# Nanobody edits against a spider RNase H-like domain

An arginine, with its long reach and positive charge, sits on a strand of this target amid a mix of aromatic, aliphatic and acidic residues. The target is a reverse transcriptase RNase H-like domain-containing protein from Araneoidea spiders (possibly just one domain of it), and the binder is a 118-residue nanobody. All structures and outcomes here are computed by a structural model, so they are plausible but untested.

Target sequence: MKQCDPAKPYIIRTDASNFALRAVLAQGEIPDEYPLEYASRLLTSAEKNYSTTEREALAVVWALQKFRGYIEGSEIIVASDRQPQKWLMS

Starting nanobody: QVKLEESGGGLVQAGGSLRLSCAASGSVSSIGMMGWFRQAPGKEREFVADILTSDDSTYYADSVKGRFTIYRDNYKNTVYLQMNSLKPEDTAVYYCNALRSKNGREYWGQGTQVTVSS

Backbone model:
Amino acid sequence: MKQCDPAKPYIIRTDASNFALRAVLAQGEIPDEYPLEYASRLLTSAEKNYSTTEREALAVVWALQKFRGYIEGSEIIVASDRQPQKWLMS
Amino acid sequence: QVKLEESGGGLVQAGGSLRLSCAASGSVSSIGMMGWFRQAPGKEREFVADILTSDDSTYYADSVKGRFTIYRDNYKNTVYLQMNSLKPEDTAVYYCNALRSKNGREYWGQGTQVTVSS
């Protein structure tokens, strides 16, 4: 059982395909972070018509909401495709 | 409703291979995604791999990429996990999972034990 450390940043990796969103919540040192939680969902019909950029953004927004119980009040690193981003969460 | 039944687990030496099967029955046309999770003793369940039923696209946990392959039997509503180059850390109960297309409702199998000895 992996222990989360709320004093360390959470890492969220997302993936958006033509049909689904996927996300992994993790902690540790990139690229050797350890996973804490996984989530996925299928796209709605409307979301399947989004551009690649729109679906990537959707995956991030959805993952932040999905994992909010872990990440609220913590620093977050988001790695959606190739470029990690850092945010502060209050 | 959807029922999932796993099979194919067992004891294997490190470096060996196993193929897990998960047969879906019931309202199977409503399944949009099938996949595998695993749980080792004293650990939380972790994602292994999934596959979309619409186009067979796949996604893998980093720890299994290049060693495990998920694929479907188009005629039998069965998903497989081919596990190669097995390591002792792959030892776990492996659970099949399915998501309903319309609302993402999850279905789980009973699990199958995989034990990799050194």

Numbering runs sequentially along each chain and follows no antibody scheme. Each trial makes one edit to the working design, the best nanobody so far, and is compared with it. The model cannot place the starting nanobody on the target with confidence.

## Trial 1: binder position 55

Isoleucine in place of Asp55, in CDR2, is predicted to be deleterious. The edit trades a negative charge for a branched hydrocarbon, but the pose is uncertain both before and after, so no contact explains the result.

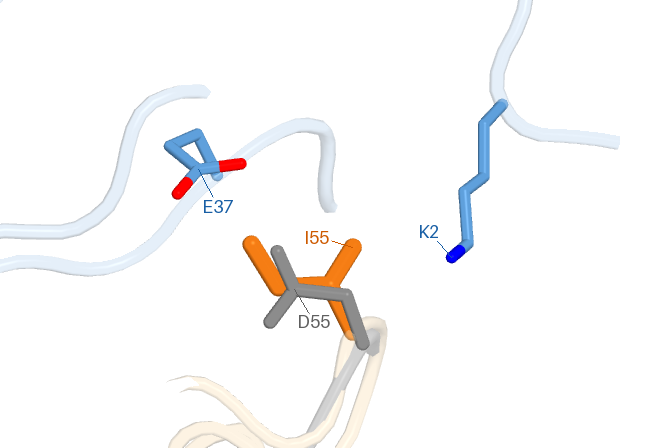
Isoleucine in place of Asp55 with target Lys2 and Glu37, the old binder overlaid on the new pose (old side chain gray, new orange, target residues blue). Each close-up shows one of several predicted models, with close polar atoms joined by dashes; some don't hold up in repeat predictions, and the text doesn't count them.

## Trial 2: binder position 100

Glutamine in place of Arg100, in CDR3, is expected to hurt. The side chain stays polar and loses its positive charge. Again there is no reliable pose to interpret.

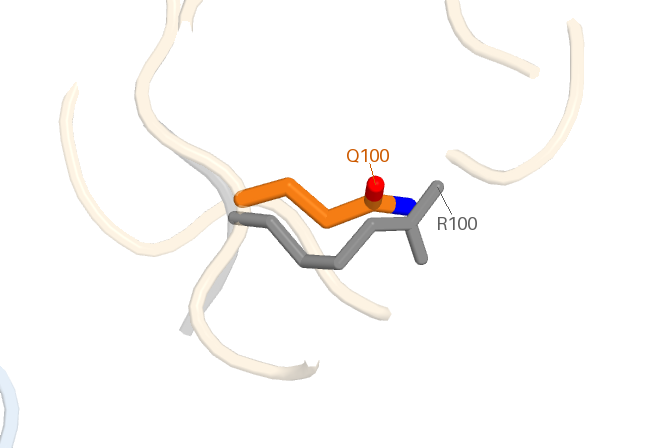
Glutamine in place of Arg100, the old binder overlaid on the new pose, with no target residue near enough to draw.

## Trial 3: binder position 50

With glutamate in place of Asp50, in CDR2, the prediction is deleterious. The acid gains one methylene of length, and the nanobody still has no settled placement that could show why this matters. The starting sequence remains the working design.

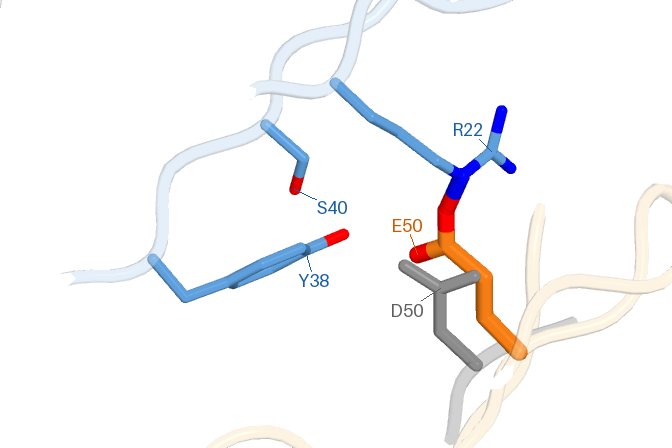
Glutamate in place of Asp50, with target Arg22, Tyr38 and Ser40.

## Trial 4: binder position 54

Glutamate in place of Ser54, in CDR2, is predicted to be beneficial. A credible pose now emerges, in which Glu54 rests against the target's Phe19 and forms a salt bridge with its Lys48. Glutamate plausibly suits this spot because its methylenes can lie against a ring while its carboxylate reaches toward a positive charge. The edit joins the working design.

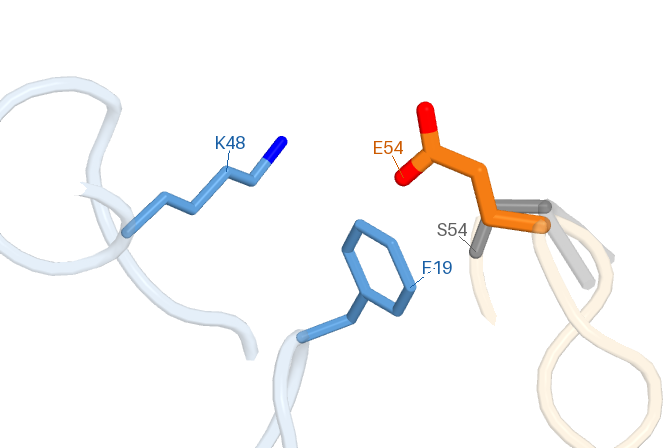
Glutamate in place of Ser54, with target Phe19 and Lys48.

## Trial 5: binder position 104

Asparagine in place of Gly104, in CDR3, is expected to help a great deal. The glycine has no consistent contact with the target. Asn104 fits against the target's Arg41 and Leu42 and hydrogen bonds to the Leu42 backbone. A small amide is well suited to an exposed main-chain group, and this one probably anchors CDR3 to the strand. It is carried forward.

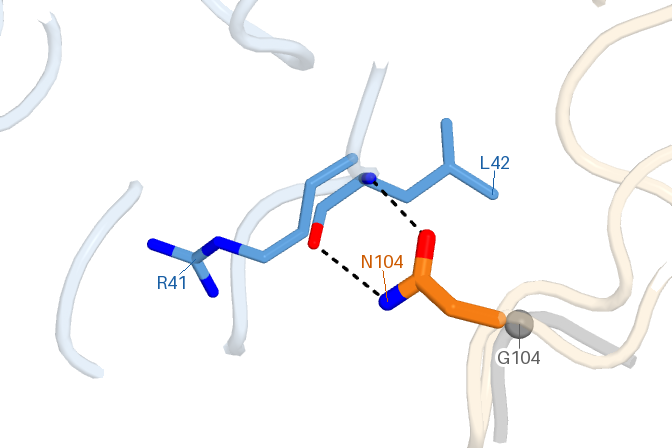
Asparagine in place of Gly104, with target Arg41 and Leu42.

## Trial 6: binder position 50

Serine in place of Asp50 is predicted to be strongly deleterious. In the working design, Asp50 forms a salt bridge with the target's Arg22, whereas serine only grazes that arginine and the target's Tyr38. The binder's Met33 gains contact with target Leu42, and its Asp62 no longer sits near the like-charged target Glu33. Neither change appears to make up for the lost ion pair.

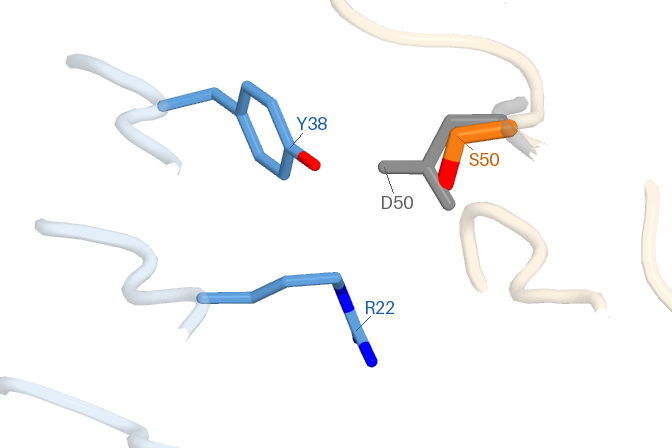
Serine in place of Asp50, with target Arg22 and Tyr38.

## Trial 7: binder position 50

Asparagine in place of Asp50 is expected to hurt badly. It hydrogen bonds to the target's Tyr38, but the bridge to Arg22 is gone, as is the contact between binder Tyr59 and target Asp15. The binder's Met33 and Asp62 change as in trial 6. Since asparagine is nearly aspartate's shape, the comparison points to charge as the missing ingredient.

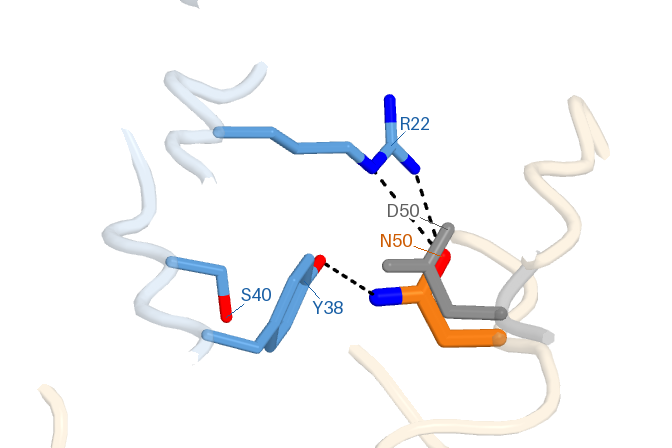
Asparagine in place of Asp50, with target Arg22, Tyr38 and Ser40.

## Trial 8: binder position 59

A deleterious effect is predicted for valine in place of Tyr59, in CDR2. The tyrosine spans the target's Asp15, Arg22 and Tyr38, while valine reaches only the arginine. The same changes at binder Met33 and Asp62 recur. The likely cost is coverage, as a short branched side chain cannot fill the space of a broad ring.

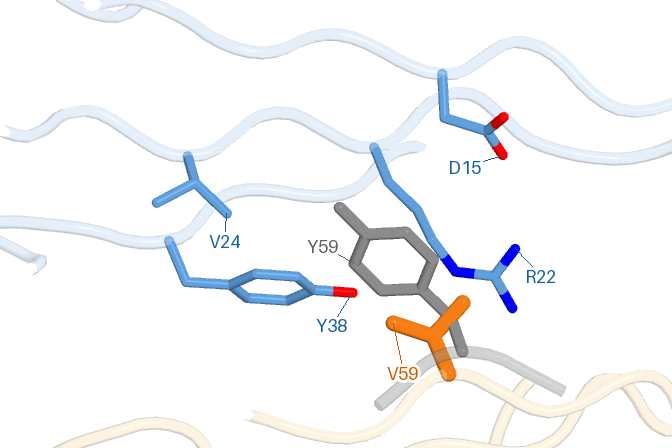
Valine in place of Tyr59, with target Asp15, Arg22, Val24 and Tyr38.

## Trial 9: binder position 50

Methionine in place of Asp50 is predicted to be highly deleterious. It has no charge to offer the target's Arg22, and the model can no longer place the nanobody reliably. All three neutral replacements thus fare much worse than aspartate. Glutamate's showing in trial 3 hints that length matters too, though that comparison lacks a dependable pose.

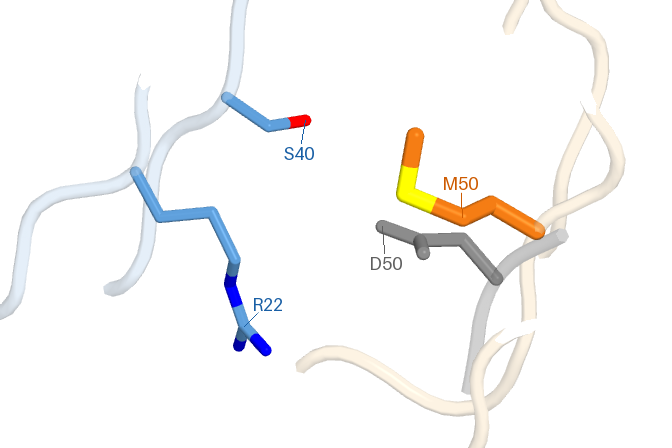
Methionine in place of Asp50, with target Arg22 and Ser40.

## Trial 10: binder position 33

Isoleucine in place of Met33, in CDR1, is expected to hurt. Methionine lies against the target's Ser40. Isoleucine meets the target's Leu42 instead, and the binder's Leu99 loses its own contact with that leucine. The branched side chain may simply displace a neighbor where the flexible methionine leaves room for it.

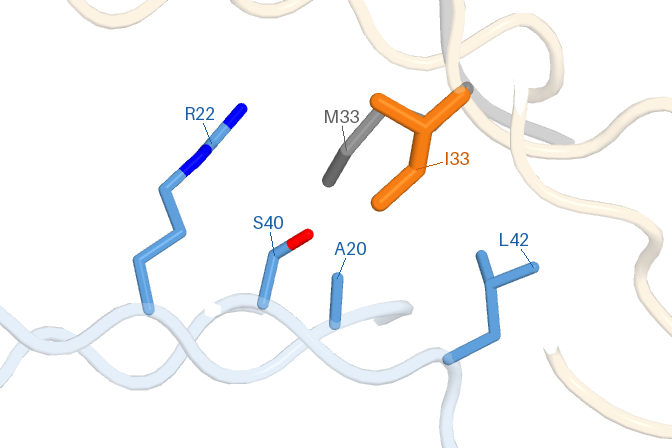
Isoleucine in place of Met33, with target Ala20, Arg22, Ser40 and Leu42.

## Trial 11: binder position 54

For phenylalanine in place of Glu54, the prediction is strongly deleterious. The ring keeps contact with the target's Phe19, and binder Met33 picks up target Leu42, but the salt bridge to Lys48 disappears. Pairing two aromatic rings seems a poor substitute for having an acid near the lysine.

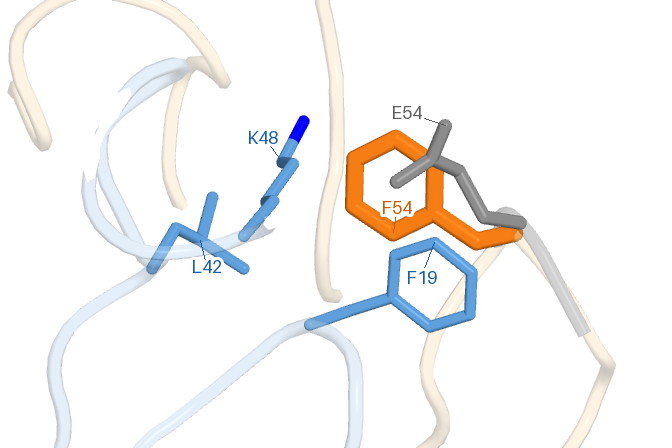
Phenylalanine in place of Glu54, with target Phe19, Leu42 and Lys48.

## Trial 12: binder position 57

Aspartate in place of Ser57, in CDR2, is predicted to be beneficial. Serine only brushes the target's Arg22, while Asp57 engages it through both a salt bridge and a hydrogen bond involving backbone. An arginine's guanidinium can serve several partners, which makes a second acid alongside the binder's Asp50 chemically reasonable. The gain apparently outweighs a close approach to the target's negatively charged Asp15, and the working design takes on this edit.

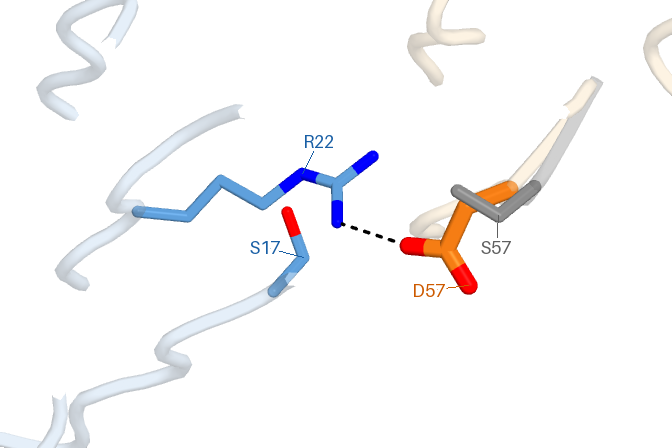
Aspartate in place of Ser57, with target Ser17 and Arg22.

## Trial 13: binder position 104

Tyrosine in place of Asn104 is expected to hurt. The snug fit against the target's Arg41 and Leu42 and the backbone hydrogen bond give way to a glancing touch on Leu42. Taken with the original glycine, this suggests that the position rewards a compact polar group, and that extra size alone does not help.

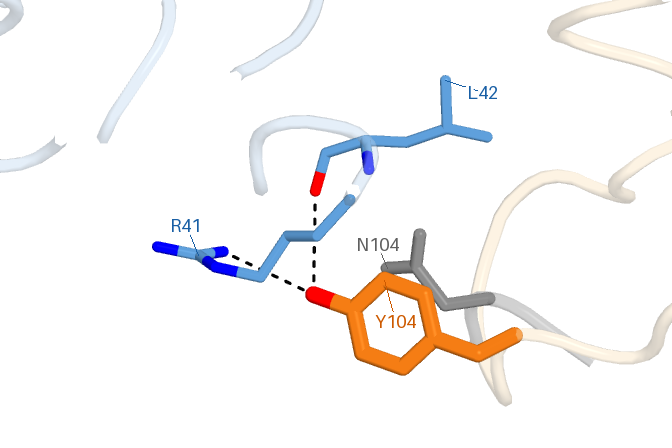
Tyrosine in place of Asn104, with target Arg41 and Leu42.

## Trial 14: binder position 32

Leucine in place of Gly32, in CDR1, is predicted to be severely deleterious. Locally it looks attractive, turning a marginal contact with the target's Leu42 into real packing. However, the binder's Asn104 loses its contacts with target Arg41 and Leu42, hydrogen bond included. Glycine probably leaves the room that CDR3 needs to reach this strand.

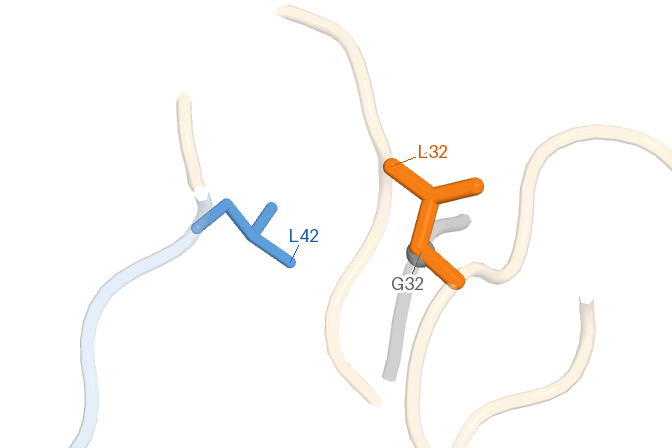
Leucine in place of Gly32, with target Leu42.

## Trial 15: binder position 54

With leucine in place of Glu54, the design is expected to suffer. Both residues lie against the target's Phe19, and in this working design Glu54 no longer shows the bridge to Lys48. The variant even adds contacts: binder Asp57 forms a salt bridge with target Arg82, binder Tyr59 hydrogen bonds to target Asp81, and binder Leu99 meets target Ser40. The contacts do not explain the outcome, though a looser attraction between glutamate and the lysine may still count.

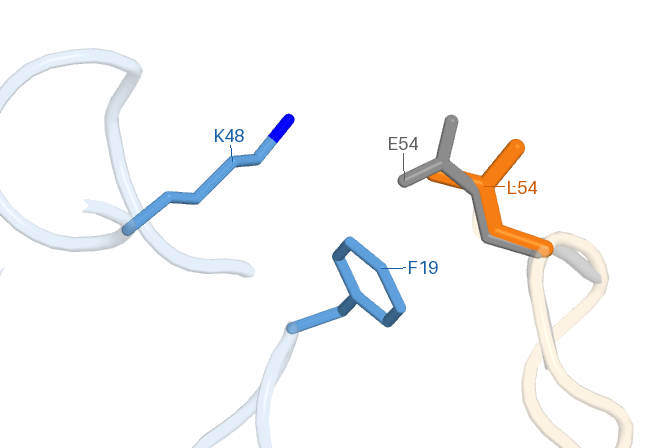
Leucine in place of Glu54, with target Phe19 and Lys48.

## Trial 16: binder position 101

Histidine in place of Ser101, in CDR3, is predicted to be neutral. Either side chain only skims the target's Leu42, and a new contact between binder Leu99 and target Ser40 brings no evident advantage. The working design keeps serine.

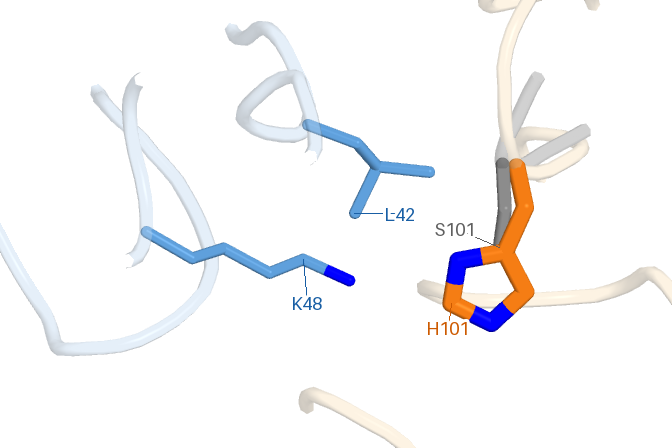
Histidine in place of Ser101, with target Leu42 and Lys48.

## Trial 17: binder position 101

Aspartate in place of Ser101 is expected to make little difference. It lightly touches the target's Leu43 and Lys48 as well as Leu42, but forms no salt bridge, and binder Leu99 again meets target Ser40. The position seems too peripheral for these substitutions to matter, so serine stays.

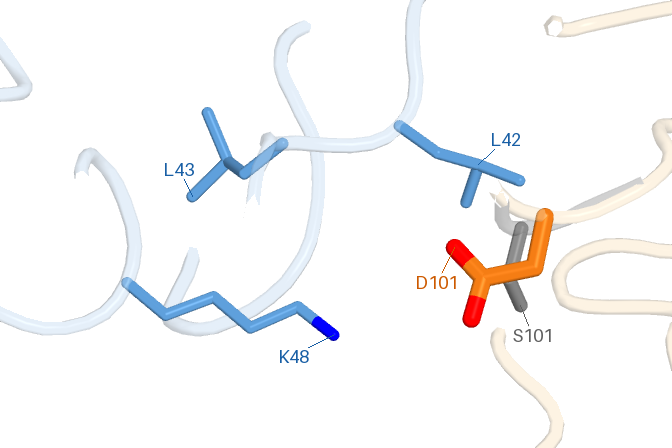
Aspartate in place of Ser101, with target Leu42, Leu43 and Lys48.

## Trial 18: binder position 52

Aspartate in place of Leu52, in CDR2, is expected to hurt substantially. Leucine nestles among the target's Phe19, Ala20 and Arg22, while aspartate retains only Phe19. Binder Leu99 gains target Ser40, to no apparent avail. Despite the nearby arginine, this spot seems to need nonpolar bulk, and another charge may crowd an already acidic loop.

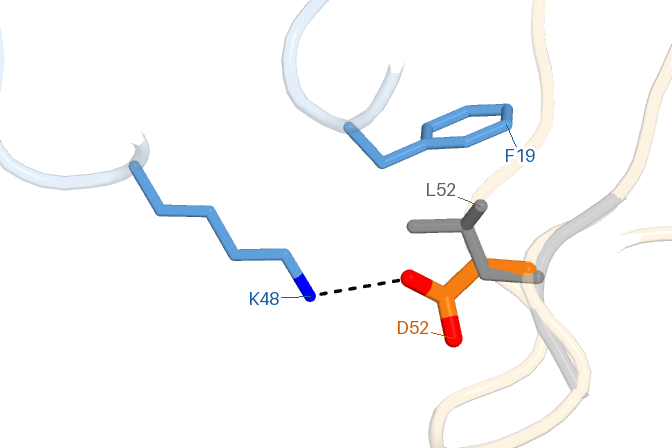
Aspartate in place of Leu52 with target Phe19 and Lys48, the old binder overlaid on the new pose.

## What this target wants

The best design is the one from trial 12, with glutamate in place of Ser54, aspartate in place of Ser57 and asparagine in place of Gly104. It is predicted to be far better than the start, and its interface is modelled with confidence.

Final nanobody: QVKLEESGGGLVQAGGSLRLSCAASGSVSSIGMMGWFRQAPGKEREFVADILTEDDDTYYADSVKGRFTIYRDNYKNTVYLQMNSLKPEDTAVYYCNALRSKNNREYWGQGTQVTVSS

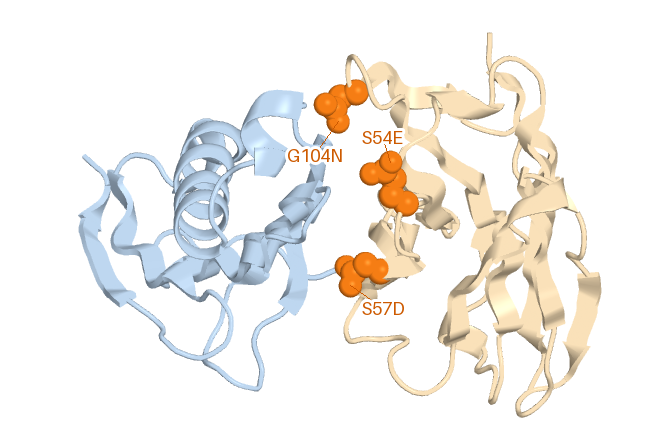
The final complex, with the target pale blue, the binder pale orange and the side chains that differ from the start as orange spheres.

The predictions favor a CDR2 built around the target's Arg22. Short acids at binder positions 50 and 57 form salt bridges with it, and Asp50 also hydrogen bonds to target Tyr38. Beside them, the model prefers nonpolar leucine at 52 and a broad tyrosine at 59, which covers target Asp15, Arg22, Val24 and Tyr38. At binder position 54, against target Phe19, glutamate does best among the residues tried, although its bridge to Lys48 is absent from the final model.

At the target's Arg41 and Leu42, the predictions favor a compact amide at binder position 104 that bonds to the backbone, with glycine at 32 and methionine at 33 apparently leaving room for CDR3. Binder position 101 tolerates both substitutions tried. The framework's Phe37 and Phe47 also rest on target Tyr38, but no trial tests them.

The predictions argue against removing the charge at binder position 50, putting an acid at 52, making 54 hydrophobic, shrinking 59, or adding bulk at 32 or 104, where a larger side chain costs the modelled hydrogen bond to the target's backbone.